# Side-chain swaps in a minibinder for a YciI family protein

The target was a YciI family protein from an unclassified Variovorax.

Target sequence: MKFVILRKADRQTEAGPAIDQTLPVDASLPHATLQPSSKGVRLRFGPDGPRVLPGPFEHTEELVAGFGYLEAESLPAATDRLVRWTPAAGAPPVLEVRESGCPGGLPGIHSAAAGQGTDPRFMVMLMSDAQLEADEPPEPKRLDAMARRNEESVAGGVLVAGDGLKSTAKGARVAFAAGRPTVLDGPFAEAKELIAGFWVIRAPTMAQAIEWASRYPYAPVNPVVEIRPVRESAR

Starting binder sequence: SPAANLALELFLQYVLDKDGRAEEIYKEFEEALKGDISADELRKIIDFAKRVGEENEDARKKGLAAAEEALKRR

The two are predicted to dock like this:
């Protein structure tokens, strides 16, 4: 089974080490370390289209700082892998473990062109809501529209990775204090900054990432979407 | 084109500015609009400006007017 590992952060910890150097994630699968939320935006959709709200975001310990994948037999097995991992010195991470999978069975995306292209990468994150956390299926027409947009965006070299996250009822968090892990089982019903899915895209600028994200046929009627530049290797 | 991308980013920075740098960013945006930007690219900038930055209407309207003026010169 594939699990998405999210590094969770607050305003003080979001600029932490690269995800591939600090987590037992599969480097052959999609992964990214994000730039701080001060470099990001949120889109709030309404009848006249999206409103663009700049970072930083004032929420405390619920920012996503990076992601990667871990293959394991089960959620307990994935969690055990993280519990046995030794975090680097400094601010201890909070790791969220989510079973991967889109509602309605849309395939995950790992484009062969992911290592190609020179445009910056952006992580687009759909914020969750009560219906998504209740595992309520989206409308079939929305799923079809999402599938078509994903195929088009992959063919155009824009979409390089993406997946859904199953509800936090199928997830856990591992928090480290003084190097000692504590496991918190889902669901995380009161957490307002949960994500339900993500896309990694290549675009020349944030403005063009916003254009791509603004036109995506998200399942929720009034989605909230966060866009974060990916922290690229020193270039 | 690089000039069109720069103009888009400067418009975005202008309408989202929280640091009192709006006047500086606007002057950079005006300068970027003089670059090698096609009429089609300017129309895309204008479309973006109509939909983005509604939280700062004065900046949005000023940036939109500058892009529209640049299109007239093409």
């Amino acid at each position: 089974m594939k699990f998405v590992i999210l590094r969770k952060a607050d305003r003080q910890t979001e600029a932490g080490p690269a995800i591939d150097q600090t987590l037992p994630v599969d480097a052959s699968l999609p992964h990214a370390t994000l730039q701080p939320s001060s470099k990001g935006v949120r889109l709030r959709f309404g009848p006249d289209g999206p409103r663009v709200l700049p970072g930083p975001f004032e929420h405390t310990e619920e920012l996503v700082a990076g992601f990667g994948y871990l293959e394991a037999e089960s959620l307990p097995a994935a969690t055990d892998r993280l519990v046995r991992w030794t975090p680097a010195a400094g601010a201890p991470p909070v790791l969220e473990v989510r079973e991967s999978g889109c509602p309605g069975g849309l395939p995950g995306i790992h484009s062969a062109a992911a290592g190609q292209g020179t445009d910056p990468r952006f992580m687009v994150m759909l914020m969750s809501d009560a219906q998504l956390e209740a595992d309520e299926p989206p409308e079939p027409k929305r799923l079809d529209a999402m599938a078509r947009r994903n195929e088009e965006s992959v063919a155009g070299g824009v979409l390089v990775a993406g997946d859904g996250l199953k509800s936090t009822a199928k997830g856990a968090r591992v928090a480290f204090a003084a190097g000692r892990p504590t496991v918190l089982d889902g669901p995380f019903a009161e957490a307002k900054e949960l994500i339900a899915g993500f896309w990694v895209i290549r675009a020349p600028t944030m403005a063009q990432a916003i254009e791509w994200a603004s036109r995506y046929p998200y399942a929720p009627v009034n989605p909230v979407v966060e866009i974060r530049p990916v922290r690229e290797s020193a270039r | 084109s690089p000039a069109a991308n720069l103009a888009l980013e400067l418009f975005l920075q202008y309408v989202l500015d929280k640091d009192g740098r709006a006047e500086e960013i606007y002057k950079e945006f005006e300068e970027a609009l003089k670059g090698d930007i096609s009429a089609d690219e300017l129309r895309k900038i204008i479309d973006f400006a109509k939909r983005v930055g509604e939280e700062n209407e004065d900046a949005r309207k000023k940036g939109l007017a500058a892009a529209e003026e640049a299109l007239k010169r093409r």

All structures and outcomes below were computed, and none was confirmed by experiment.

## 1. Val52 to Leu

Modeling suggested that, upon swapping Val52 to Leu, the binder lost affinity for the target. This binder loop position stayed hydrophobic but grew slightly longer. Neither the starting sequence nor the mutant settled reliably on the target, so no contact could explain the loss. The starting sequence remained the working design.

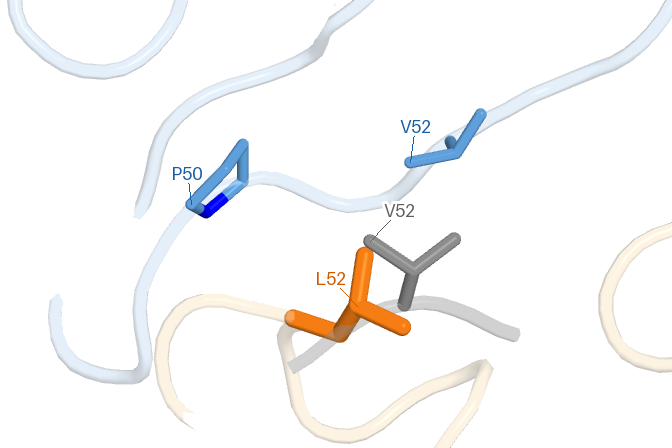
The binder's Val52 to Leu swap near target Pro50 and Val52, with the old side chain gray, the new one orange and target residues blue. Dashes in these pictures mark polar contacts in a single prediction; only those that persist from model to model count as bonds in the text.

## 2. Glu9 to Met

Given Glu9 to Met, the mutant was expected to fall short of the working design in binding the target. The swap replaced a carboxylate in the binder's first helix with a flexible, uncharged chain. Placement on the target remained uncertain, and Glu9 was kept.

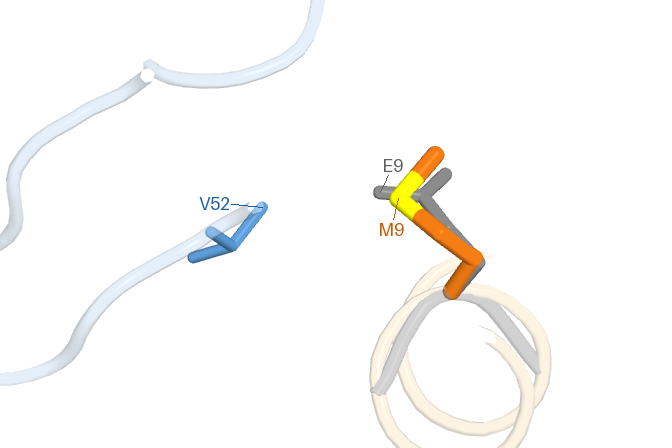
Glu9 to Met near target Val52, with the old binder laid onto the new pose.

## 3. Leu8 to Val and Arg51 to Lys

Leu8 to Val with Arg51 to Lys gave what was likely a poorer binder than the working design. Valine shortened a hydrophobic side chain in the binder's first helix, while lysine kept the positive charge in its third. Without a dependable pose or separate mutants, neither swap could be blamed, and both were dropped.

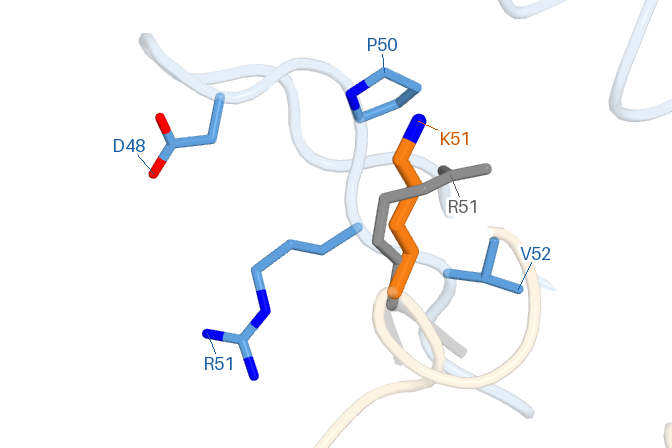
The binder's Arg51 to Lys swap near target Asp48, Pro50, Arg51 and Val52, with the old binder laid onto the new pose.

## 4. Glu9 to His and Asp47 to Glu

Swapping Glu9 to His and Asp47 to Glu was predicted to compromise affinity. The binder's first helix lost a negative charge, and an acidic side chain in its third grew by a methylene group. No trustworthy interface emerged to show which mattered, and the pair was discarded.

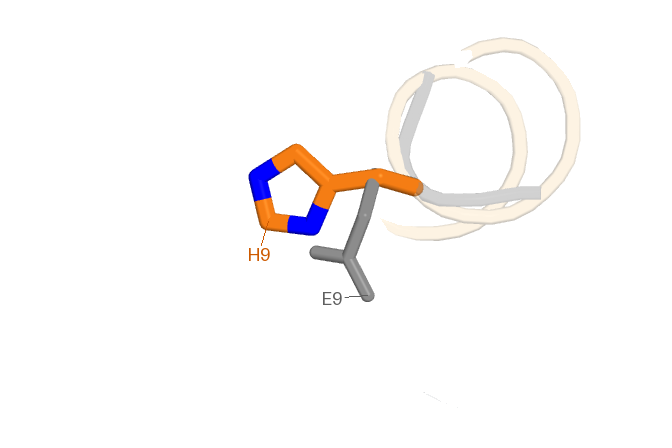
Glu9 to His, with the old binder laid onto the new pose and no target residue close enough to draw.

## 5. Phe48 to Tyr

With Phe48 changed to Tyr, modeling suggested that the binder lost affinity. Tyrosine kept the aromatic ring in the binder's third helix and added a hydroxyl, which is generally costly to bury without a partner. The pose was too uncertain to tell whether that happened here. Phe48 stayed.

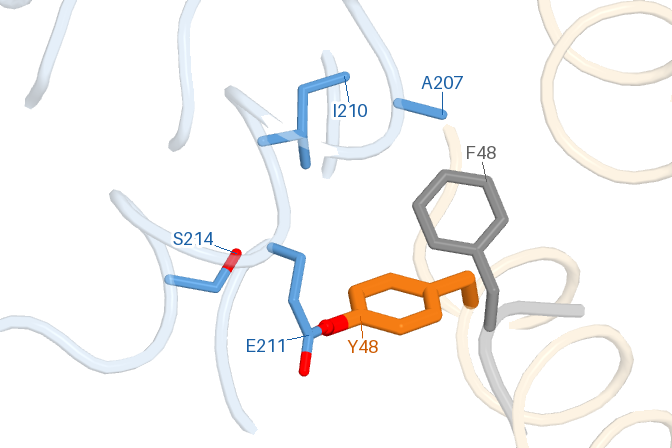
Phe48 to Tyr near target Ala207, Ile210, Glu211 and Ser214.

## 6. Glu55 to Asp

Given Glu55 to Asp, the mutant was expected to roughly equal the working design in binding. This binder loop residue kept its charge on a shorter side chain. As neither version docked convincingly, the tie said little about the position, and Glu55 was retained.

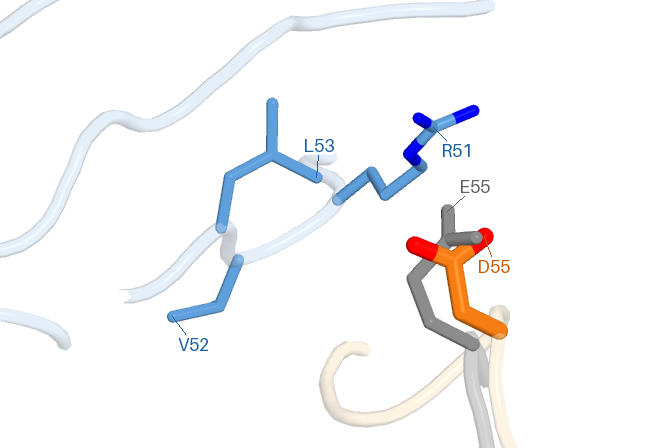
Glu55 to Asp near target Arg51, Val52 and Leu53.

## 7. Leu12 to Met and Glu54 to Asp

Leu12 to Met with Glu54 to Asp likely made a weaker binder than the working design. Both swaps were conservative, straightening a branched hydrophobic chain in the binder's first helix and shortening an acidic one in its loop. There were no reliable contacts to account for the result, and neither swap was kept.

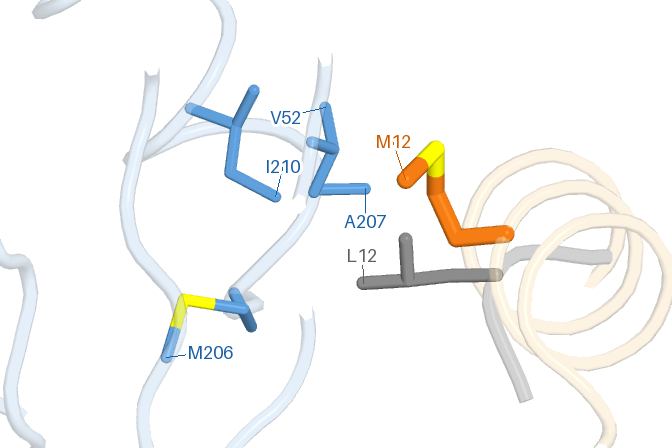
Leu12 to Met near target Val52, Met206, Ala207 and Ile210.

## 8. Phe48 to Gln

The Phe48 to Gln swap reduced predicted affinity. A polar amide replaced the ring in the binder's third helix. Like tyrosine, glutamine was more polar than the original, hinting at a preference for a nonpolar group, although no settled pose supported that inference. The working design was unchanged.

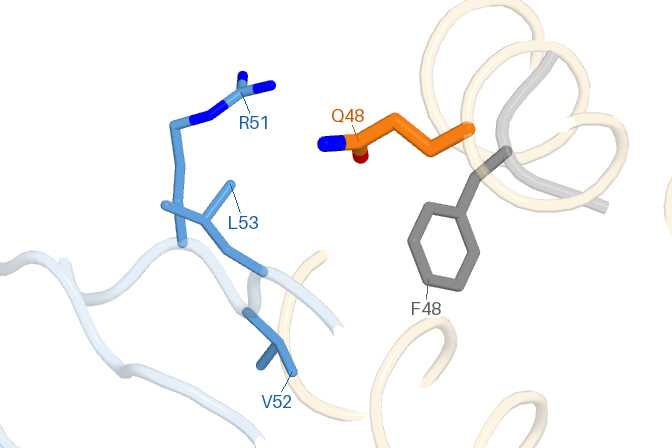
Phe48 to Gln near target Arg51, Val52 and Leu53, with the old binder laid onto the new pose.

## 9. Glu9 to Ala and Arg51 to Trp

Modeling suggested that, upon swapping Glu9 to Ala and Arg51 to Trp, the binder lost affinity. Its first helix traded a charge for a methyl group, and its third traded a charge for a bulky ring. The binding site remained undefined, leaving the loss unexplained, and both swaps were set aside.

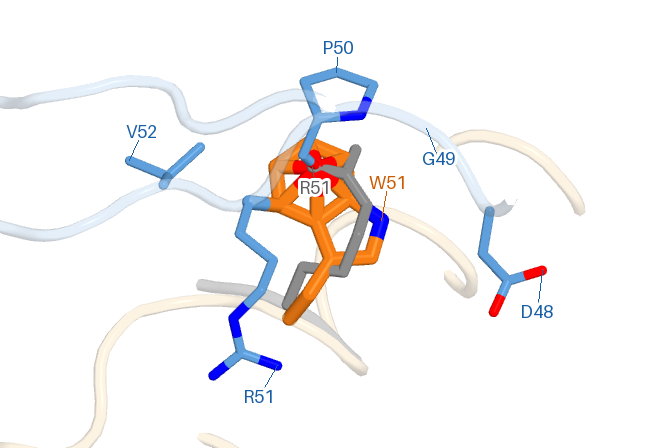
The binder's Arg51 to Trp swap near target Asp48 through Val52, with the old binder laid onto the new pose.

## 10. Asn5 to Asp and Leu16 to Ile

Given Asn5 to Asp and Leu16 to Ile, the mutant was expected to far surpass the working design in binding. Where no contacts had been dependable, the binder now took up a well-defined pose. In its first helix, Asp5 formed a hydrogen bond to target Gln208, and Ile16 rested against Pro54 in a target strand.

A carboxylate is a strong hydrogen-bond acceptor, and isoleucine offers a nonpolar surface suited to a proline ring. Either or both may have helped, since the swaps were never separated. This mutant became the working design.

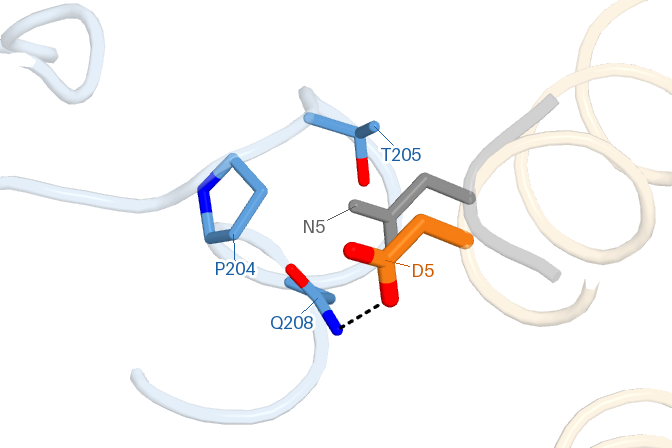
Asn5 to Asp near target Pro204, Thr205 and Gln208.

## 11. Glu9 to Arg and Val52 to Asn

Glu9 to Arg with Val52 to Asn yielded what was likely a far poorer binder than the working design. Binder Glu9 had lain against target Thr205 and hydrogen-bonded to the backbone of Met206 and Ala207, while binder Val52 had touched the target's own Val52. The mutant had no reliable pose.

Target Met206 and Ala207 began a helix, where exposed backbone NH groups favor an acceptor such as glutamate. Arginine could not fill that role, and every earlier mutant lacking Glu9 had also fared worse. However, asparagine made a hydrophobic contact polar and may have shared the blame. Both swaps were rejected.

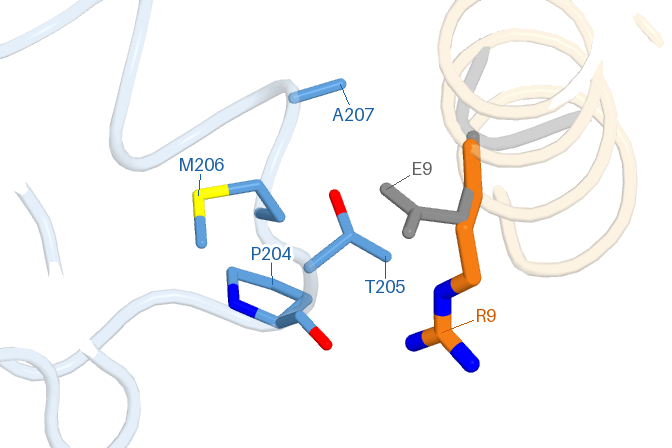
Glu9 to Arg near target Pro204, Thr205, Met206 and Ala207, with the mutant laid onto the earlier design's pose.

## 12. Arg51 to Trp and Glu55 to Tyr

Swapping Arg51 to Trp and Glu55 to Tyr severely compromised predicted affinity. Binder Arg51 had formed a salt bridge with target Glu211, despite lying near the like-charged target Arg215. Binder Glu55 had formed another with the target's Arg51. Neutral aromatic rings could sustain neither pairing, which plausibly explained why the defined pose disappeared. The individual costs were unknown, and both charged residues stayed.

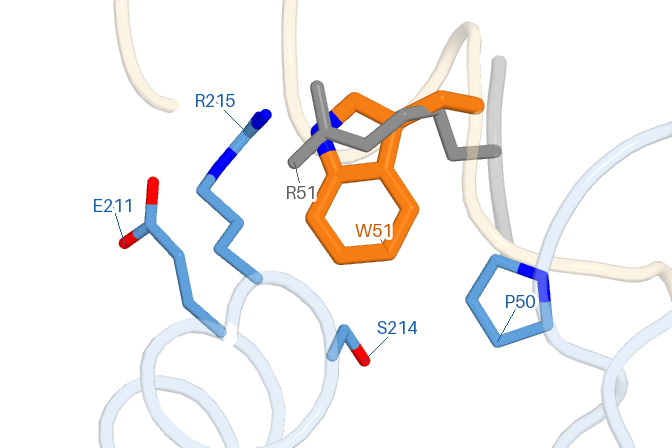
The binder's Arg51 to Trp swap near target Pro50, Glu211, Ser214 and Arg215.

## 13. Leu12 to His and Glu55 to Met

With Leu12 changed to His and Glu55 to Met, modeling suggested a large loss of affinity. Binder Leu12 had nestled against target Met206, Ala207 and Ile210, a nonpolar patch probably ill suited to histidine's polar ring. Methionine, meanwhile, could not replace the salt bridge from binder Glu55 to target Arg51. Either change might have unsettled the pose, and neither was carried forward.

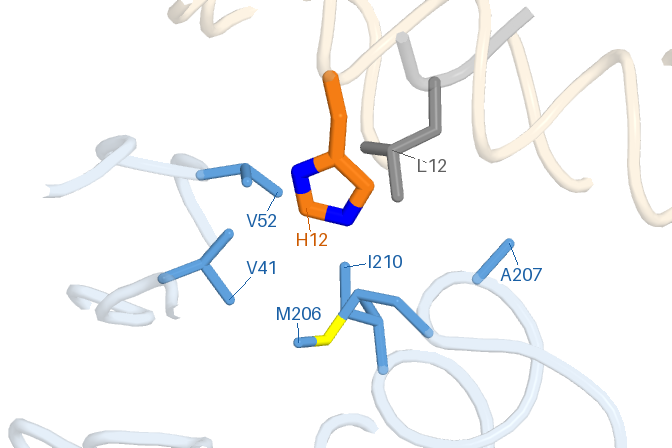
Leu12 to His near target Val41, Val52, Met206, Ala207 and Ile210, with the mutant laid onto the earlier design's pose.

## 14. Lys18 to Arg

Given Lys18 to Arg, the mutant was expected to fall far short of the working design in binding. Lys18, in a binder loop, had leaned on target Pro54, but the mutant no longer docked with any certainty. Arginine kept the charge, so its broader tip may have fitted poorly, though this contact hardly explained so large an effect. Lys18 was kept.

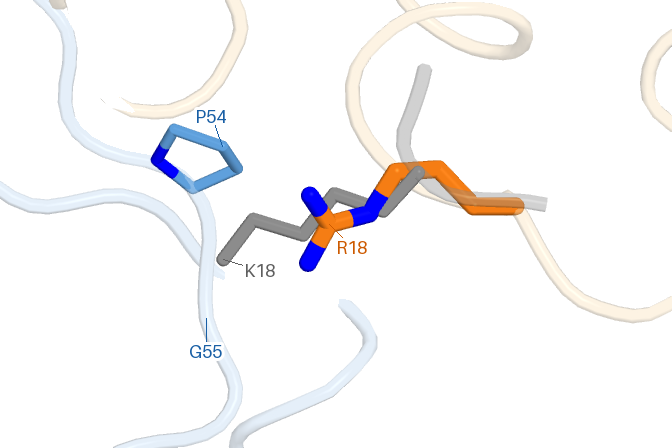
Lys18 to Arg near target Pro54 and Gly55.

## 15. Glu54 to Phe

Glu54 to Phe produced what was likely a far better binder than the working design. Glu54, in a binder loop, had only grazed target Arg51. Phe54 made a backbone hydrogen bond to that residue and packed against target Val52. The ring probably suited this nonpolar spot on the strand better than a carboxylate had.

The interface also shifted elsewhere. Binder Arg51 gained a hydrogen bond to target Ser214 and packing against Arg215, while binder Asp47 came near the like-charged target Glu211. Binder Lys18, Phe48 and Val52 lost their contacts with target Pro54, Ala207 and Val52, respectively. The predicted gain may therefore have reflected a reseating of the binder as well as the ring itself. This mutant became the working design.

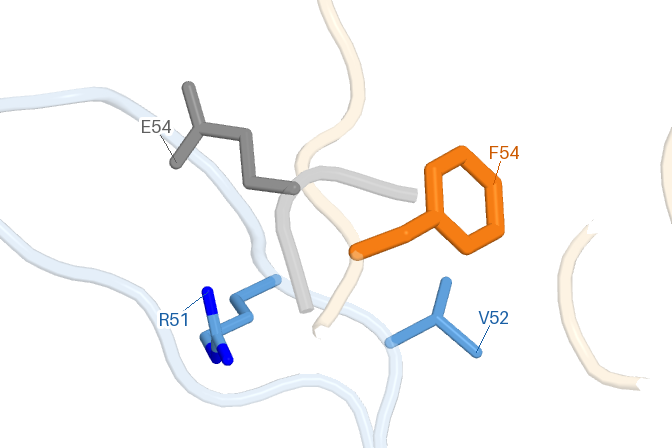
Glu54 to Phe near target Arg51 and Val52.

## 16. Phe48 to Arg and Phe54 to Ile

Swapping Phe48 to Arg and Phe54 to Ile sharply reduced predicted affinity. Binder Phe48 had packed against target Ile210 and Glu211, and binder Phe54 against target Val52. With both rings gone, no dependable pose remained. Arginine's charge probably suited target Ile210 poorly, in keeping with the earlier polar swaps for Phe48, while isoleucine may have lacked the reach of Phe54. The effects could not be separated, and both phenylalanines stayed.

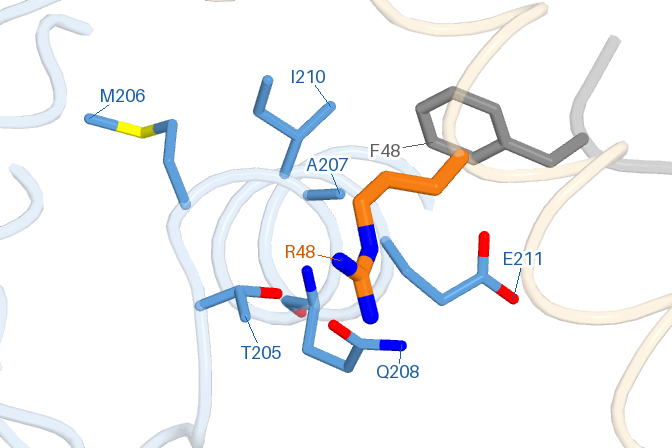
Phe48 to Arg near target Ala207, Ile210 and Glu211, with the mutant laid onto the earlier design's pose.

## 17. Arg51 to Leu and Phe54 to Asp

Modeling suggested that, upon swapping Arg51 to Leu and Phe54 to Asp, the binder lost much of its affinity. Leucine could not reproduce binder Arg51's salt bridge to target Glu211 or its hydrogen bond to Ser214. Aspartate returned a negative charge to the position that had packed on target Val52. Either could have contributed to the loss of a defined pose, and both were rejected.

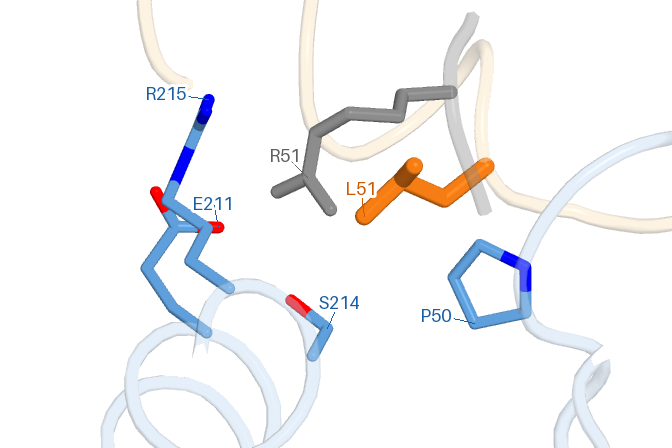
The binder's Arg51 to Leu swap near target Pro50, Glu211, Ser214 and Arg215, with the mutant laid onto the earlier design's pose.

## The final design and the target's preferences

The best design was mutant 15, which carried Asn5 to Asp, Leu16 to Ile and Glu54 to Phe. It had a confidently modeled interface and was predicted to bind far better than the starting sequence.

Final binder sequence: SPAADLALELFLQYVIDKDGRAEEIYKEFEEALKGDISADELRKIIDFAKRVGFENEDARKKGLAAAEEALKRR

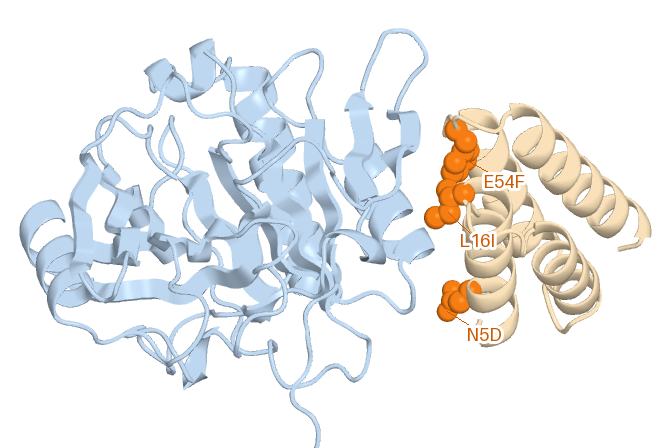
The whole final complex, with the target pale blue, the binder pale orange and the side chains that differ from the start shown as orange spheres.

The predictions favored a binder that spanned the target's helix from Met206 to Arg215 and its strand from Pro50 to Pro54. At the start of that helix, they favored acidic hydrogen-bond acceptors: binder Asp5 for target Gln208, and Glu9 for the backbone of Met206 and Ala207. Nonpolar binder residues covered the adjoining surface, with Leu8 on target Ala207, Leu12 on Met206, Ala207 and Ile210, and Phe48 on Ile210 and Glu211. Farther along, opposite charges paired binder Arg51 with target Glu211 and binder Asp47 with target Arg215, although each also lay near a like charge.

Along the target strand, the favored design placed Ile16 against Pro54 and the aromatic Phe54 against Val52, while binder Gly53 made backbone hydrogen bonds with target Pro50 and Val52.

The predictions disfavored mutants that removed the binder's Glu9 carboxylate, replaced its Arg51, put polar groups at positions 12 or 48, or gave up the Phe54 ring. Much of that evidence came from paired swaps or uncertain poses, so it supported the overall pattern more firmly than any one residue. Similar chemistry was no guarantee either, since Lys18 to Arg alone caused a large predicted loss.